# Antibody Fv design against selenium-dependent molybdenum hydroxylase 1

Target, bacterial selenium-dependent molybdenum hydroxylase 1 (possibly a single domain): MIRFKLDGAPREYAGDPGGSLLRWLRDEAGVTGVKDGCSPQAACGCCTVEVGGKAVLSCVTSMSQVAGKDVATLESIPAPA

Starting Fv, with heavy chain (HC) and light chain (LC) each numbered sequentially: VH: EVQLLESGGGLVQPGGSLRLSCAASGLTISDYYMTWVRQAPGKGLEWVSGIGVFTLTIYYADSVKGRFTISRDNSKNTLYLQMNSLRAEDTAVYYCAKFDMFNDIYDYWGQGTLVTVSS VL: DIQMTQSPSSLSASVGDRVTITCRSSQGIYNNLAWYQQKPEKAPQSLIYAASNLKSGVPSRFSGSGSGTDFTLTISNLQPEDFATYYCQQQLSTPDTFGGGTKVEIK

All structures and binding changes here are computed predictions, and none has been measured.

## CDR-L1 and CDR-H3

The first step is LC N31D, at a CDR-L1 residue that only grazes target S64. For this variant, the predicted binding affinity improves. The aspartate has much the same shape as the asparagine and still only grazes S64, so the contacts do not explain the gain. LC N31D is carried forward.

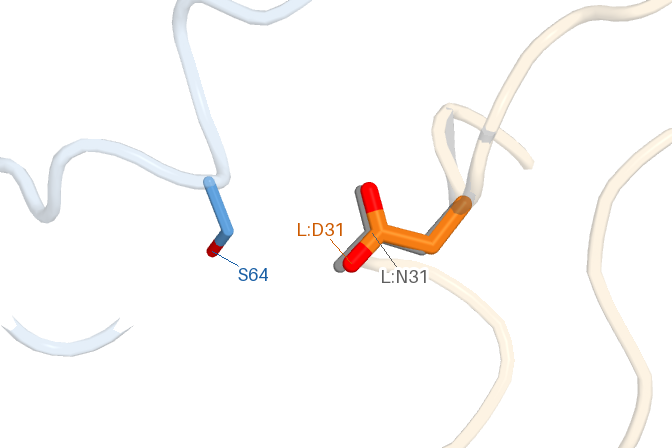
LC N31D near target S64, with the old binder laid onto the new pose, the old side chain in gray, the new one in orange and the target in blue. The close-ups each come from a single predicted structure, whose polar contacts are dashed; the discussion ignores those that don't recur across predictions.

The next step is HC F102V+D104P in CDR-H3, where F102 rests against target L57 and V60, and D104 hydrogen-bonds to target Q65. With both replacements in place, modelled binding is stronger than for the best design so far. The valine keeps the contact with V60 but not L57, the proline only brushes Q65, and HC F54 gains a contact with target T73. A smaller hydrophobic side chain and a stiffer loop may help the Fv settle, though neither replacement can be credited separately. Both are kept.

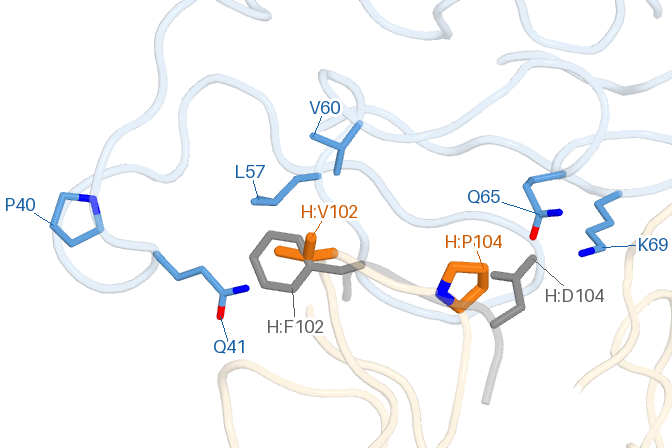
HC F102V+D104P with target P40, Q41, L57, V60, Q65 and K69.

HC F99D replaces a CDR-H3 ring that lies against target K54. In this model, it appears to leave the binder far worse at binding the target. No reliable pose emerges. Although an acid might seem a natural partner for lysine, the nonpolar surface of the ring probably matters more here. F99 stays.

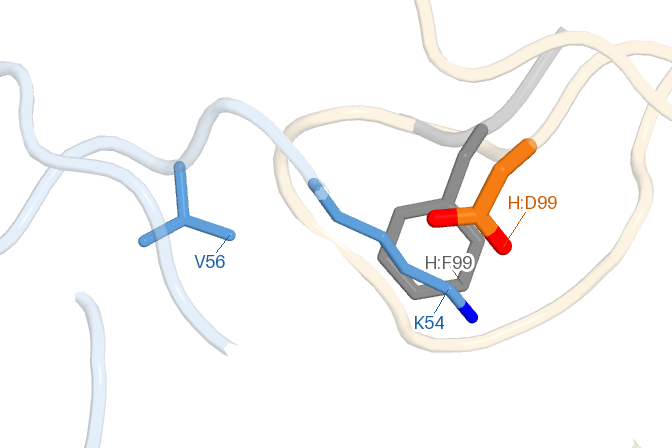
HC F99D with target K54 and V56.

## CDR-L3, CDR-H1 and CDR-H2

LC Q91Y changes a CDR-L3 residue that forms a backbone hydrogen bond with target K69. The computed affinity holds steady. The Fv takes a different pose, however, with the tyrosine lightly touching target R3 and G68. The result therefore says little about whether tyrosine suits the original site, and Q91 is retained.

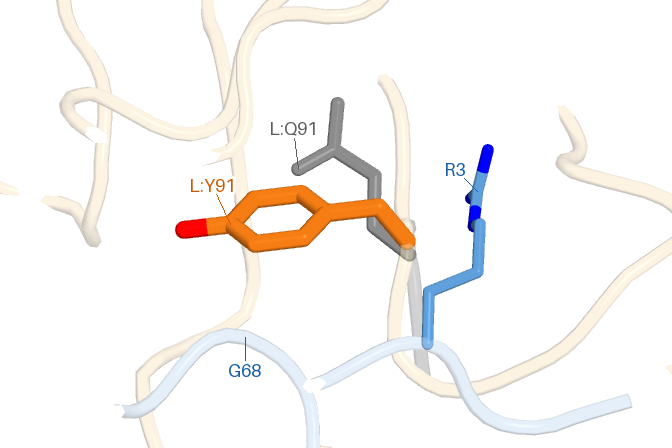
LC Q91Y with target R3 and G68, the old binder laid onto the new pose.

HC Y33K replaces the CDR-H1 tyrosine that sits against target G53 and K54. With it in place, predicted binding is far weaker than for the best design so far. The model cannot place the Fv with confidence. A likely reason is that the new lysine brings a positive charge close to K54 while removing a flat contact surface. The replacement is dropped.

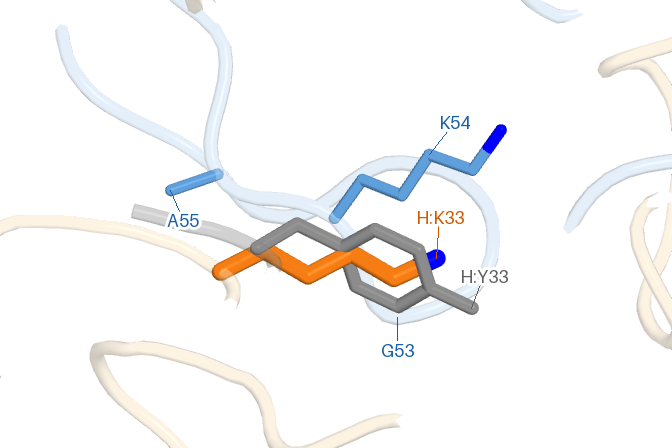
HC Y33K with target G53, K54 and A55.

HC I29L alters a CDR-H1 residue with no consistent target contact. In this model, it appears to leave the binder no better or worse at binding. The leucine makes no lasting contact either, as might be expected when similar hydrophobic residues are exchanged away from the interface. I29 stays.

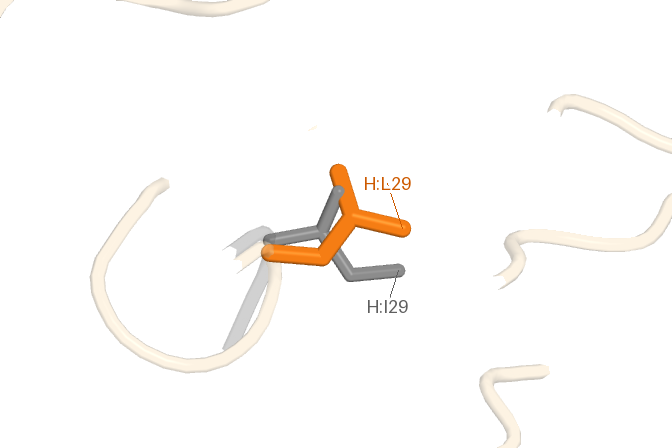
HC I29L, with no target residue close enough to be drawn.

HC G52M adds a side chain to a CDR-H2 glycine that skims target E50 and G53. For this variant, the predicted affinity declines sharply. There is no dependable pose to inspect. The neighboring HC V53, F54 and T55 normally hydrogen-bond with E50, and a methionine may crowd this close approach or distort the loop. The glycine is kept.

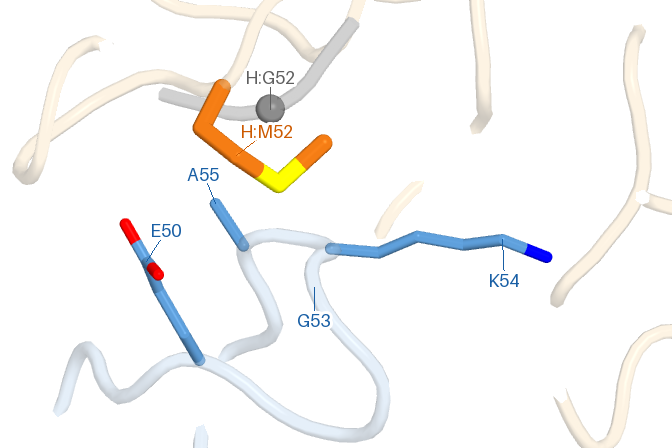
HC G52M with target E50, G53, K54 and A55.

## CDR-H3 beside target K54

HC Y106W enlarges a CDR-H3 ring that makes only glancing contact with target K54. With the tryptophan in place, modelled binding is weaker than for the best design so far. The larger ring does press against K54, and HC V102 reaches target L57, but HC F54 loses target T73 and HC M101 loses target T48. The extra bulk may shift the Fv at the expense of packing elsewhere. Y106 remains.

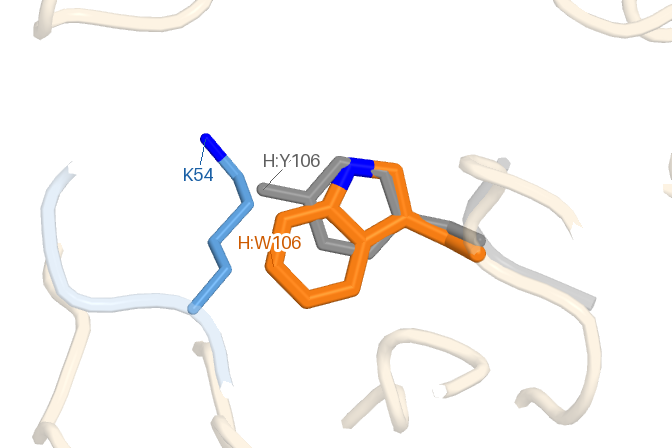
HC Y106W with target K54.

HC F99E returns to the phenylalanine lying against target K54. In this model, it appears to leave the binder worse at binding the target. The glutamate packs against K54 and forms a salt bridge with it, and LC Q91 adds a hydrogen bond to the same lysine. Meanwhile, HC Y33 loses target G53 and HC F54 loses target T73.

Glutamate fares less badly than aspartate, perhaps because its longer chain preserves some packing. Neither matches the ring, possibly because K54 already has an acidic partner in LC D96 and another charge is costly to bury. F99 is retained.

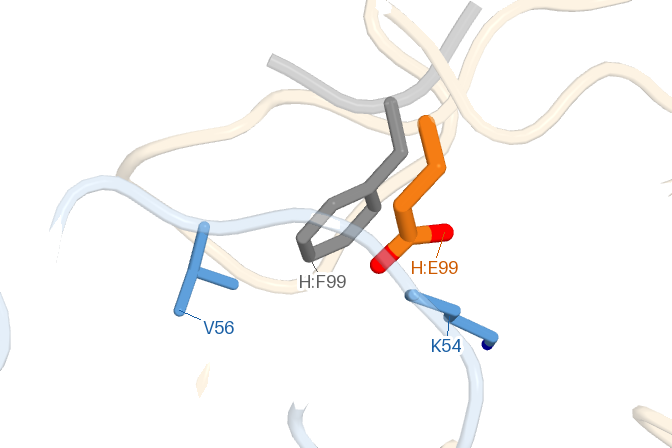
HC F99E with target K54 and V56.

## CDR-L1 near target S64 and CDR-H2 near target E50

LC Y30M replaces a CDR-L1 tyrosine that rests on target A67. For this variant, the computed affinity holds steady. The methionine lies against target I2 and S64 instead, which suggests that a flexible nonpolar chain can find comparable packing here. The best design so far keeps Y30.

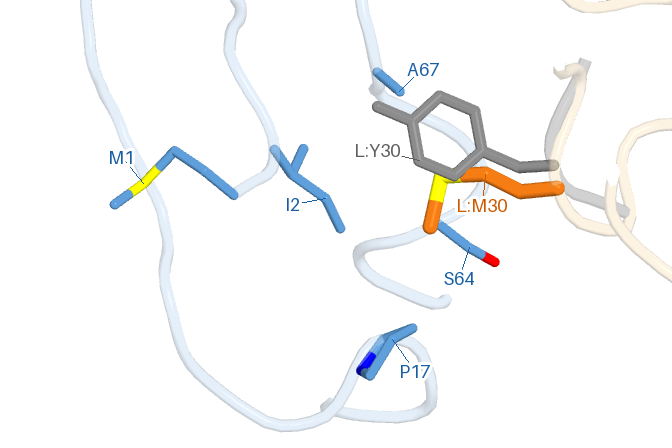
LC Y30M with target M1, I2, P17, S64 and A67.

HC G52Y puts an aromatic ring on the glycine that lightly touches target E50 and G53. With it in place, predicted binding is far weaker than for the best design so far. As with methionine, no convincing pose is found, consistent with too little room for a large side chain. It is not adopted.

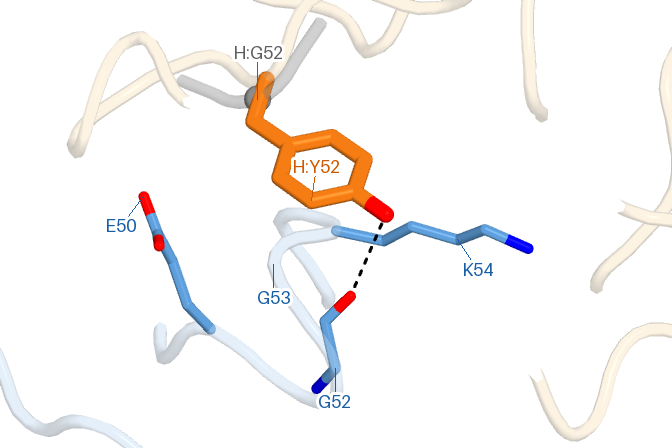
HC G52Y with target E50, G52, G53 and K54.

LC D31N reverses the first step, at an aspartate that by now hydrogen-bonds to target S64 and Q65. In this model, the reversal appears to leave the binder no better or worse at binding. The asparagine keeps the bond to S64 but not Q65, and HC F54 loses its contact with target T73. The negative charge thus seems dispensable in this background, which argues against reading much into the earlier gain. D31 stays.

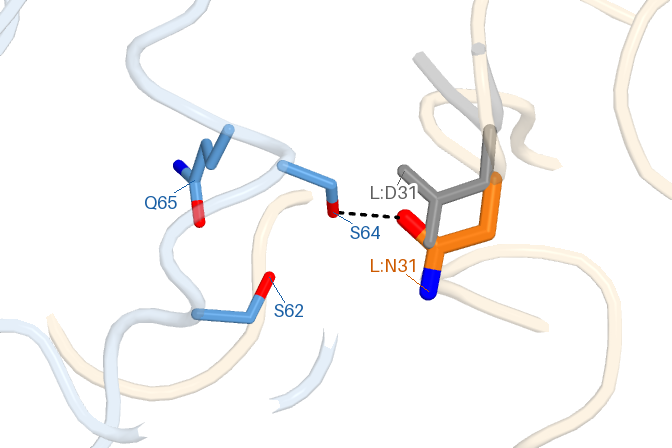
LC D31N with target S62, S64 and Q65.

HC G52D places a short acidic side chain on the glycine next to target E50 and G53. For this variant, the predicted affinity falls steeply. The pose is again unreliable. Repulsion from E50 could contribute, but uncharged methionine and tyrosine also do very poorly, so limited space or a need for glycine's backbone flexibility is the more general explanation. The glycine remains.

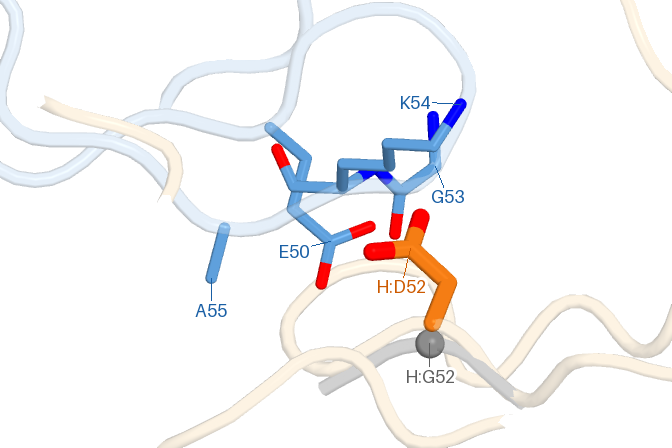
HC G52D with target E50, G53, K54 and A55, the variant laid onto the earlier design's pose.

## CDR-L3 and CDR-H1 around target K54

LC D96E lengthens the CDR-L3 acid that forms a salt bridge with target K54. With it in place, modelled binding is stronger than for the best design so far. The salt bridge persists while the surroundings adjust. HC V53 gains a backbone-to-backbone hydrogen bond with target G53, HC V102 moves from target V60 to L57, and LC Y30 reaches target I2. HC F54 gives up target T73, and HC M101 gives up target V56.

The extra methylene may let the charges stay paired while CDR-H2 sits more snugly against the target backbone. LC D96E is carried forward.

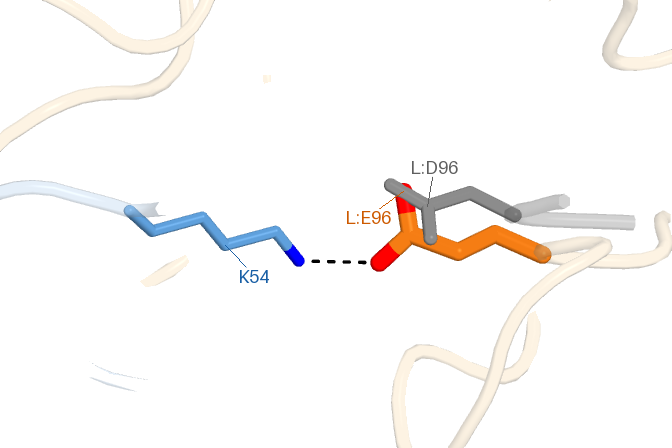
LC D96E with target K54.

HC D31G+Y33G removes side chains from CDR-H1, where D31 brushes target A55 and Y33 lies against target G53 and K54. In this model, the pair appears to leave the binder no better or worse at binding. G31 still brushes A55, and G33 only skims G53, K54 and A55. HC V53 now packs against K54, LC D31 and N32 gain contacts with target Q65, and HC Y59 loses its hydrogen bond to the backbone of target G52.

These adjustments may offset the missing ring, although the effects of the two replacements cannot be separated. The pair is not kept.

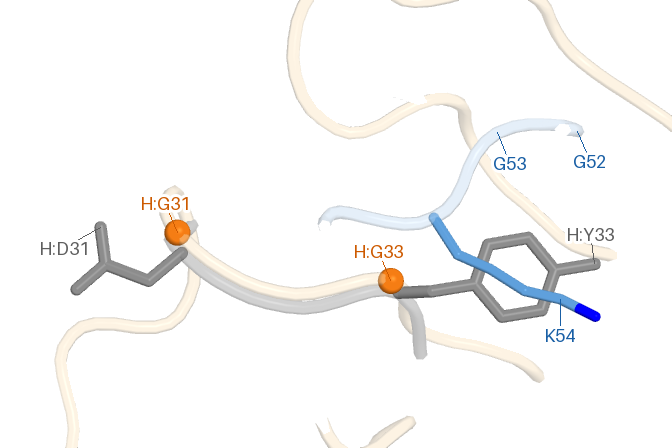
HC D31G+Y33G with target G52, G53 and K54.

HC Y33D puts an acid in place of the tyrosine resting on target G53 and K54. For this variant, the computed affinity declines sharply. The model finds no trustworthy pose. Lysine and aspartate both do badly here, while glycine is tolerated alongside HC D31G. The trouble may therefore be burying a charge of either sign, more than losing the ring or repelling K54. Y33 stays.

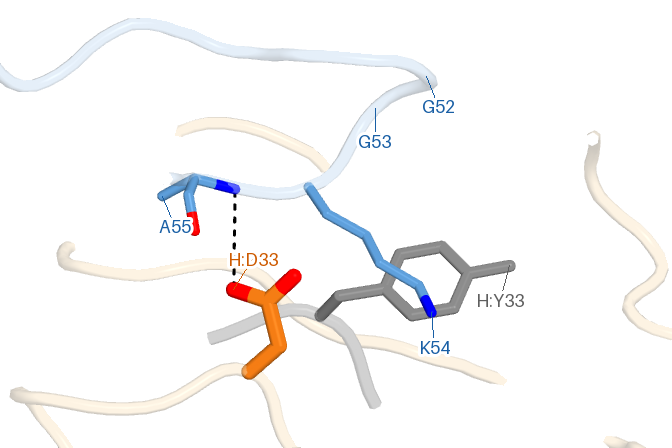
HC Y33D with target G52, G53, K54 and A55.

## The resulting interface

The best design overall carries HC F102V+D104P and LC N31D+D96E. It is predicted to bind far better than the starting Fv, with moderate confidence in the modelled interface.

Final sequence: VH: EVQLLESGGGLVQPGGSLRLSCAASGLTISDYYMTWVRQAPGKGLEWVSGIGVFTLTIYYADSVKGRFTISRDNSKNTLYLQMNSLRAEDTAVYYCAKFDMVNPIYDYWGQGTLVTVSS VL: DIQMTQSPSSLSASVGDRVTITCRSSQGIYDNLAWYQQKPEKAPQSLIYAASNLKSGVPSRFSGSGSGTDFTLTISNLQPEDFATYYCQQQLSTPETFGGGTKVEIK

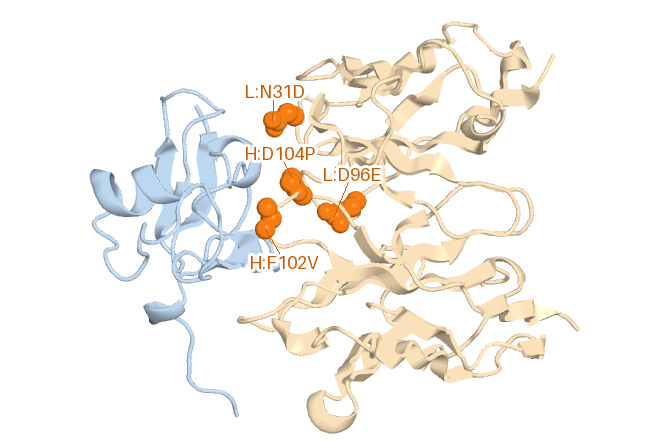
The whole final complex, with the target in pale blue, the binder in pale orange and side chains that differ from the start as orange spheres.

## What the predictions favor against this target

The modelled interface centers on the target stretch from T48 to L57. HC V53, F54 and T55 hydrogen-bond with target E50, and the F54 ring covers target T48, V49, L74 and I77. HC M101 packs against target T48, A55 and L57 and pairs with the L57 backbone. These binder positions were not varied, so their importance is inferred from contacts. Beside them, the predictions favor glycine at HC 52 over every side chain tried.

Around target K54, they favor an acid at LC 96, preferably glutamate, together with phenylalanine at HC 99. Tyrosine suits HC 33, though it can be spared in the double glycine variant. Elsewhere in CDR-H3, valine at HC 102 and proline at HC 104 are favored as a pair. CDR-L1 is more permissive near target S64, accepting tyrosine or methionine at LC 30 and, with the new CDR-H3, aspartate or asparagine at LC 31.

The predictions argue against added side chains at HC 52, charge at HC 33, acids at HC 99 and tryptophan at HC 106. An extra salt bridge or closer contact with K54 is not enough to improve predicted binding when packing is lost elsewhere.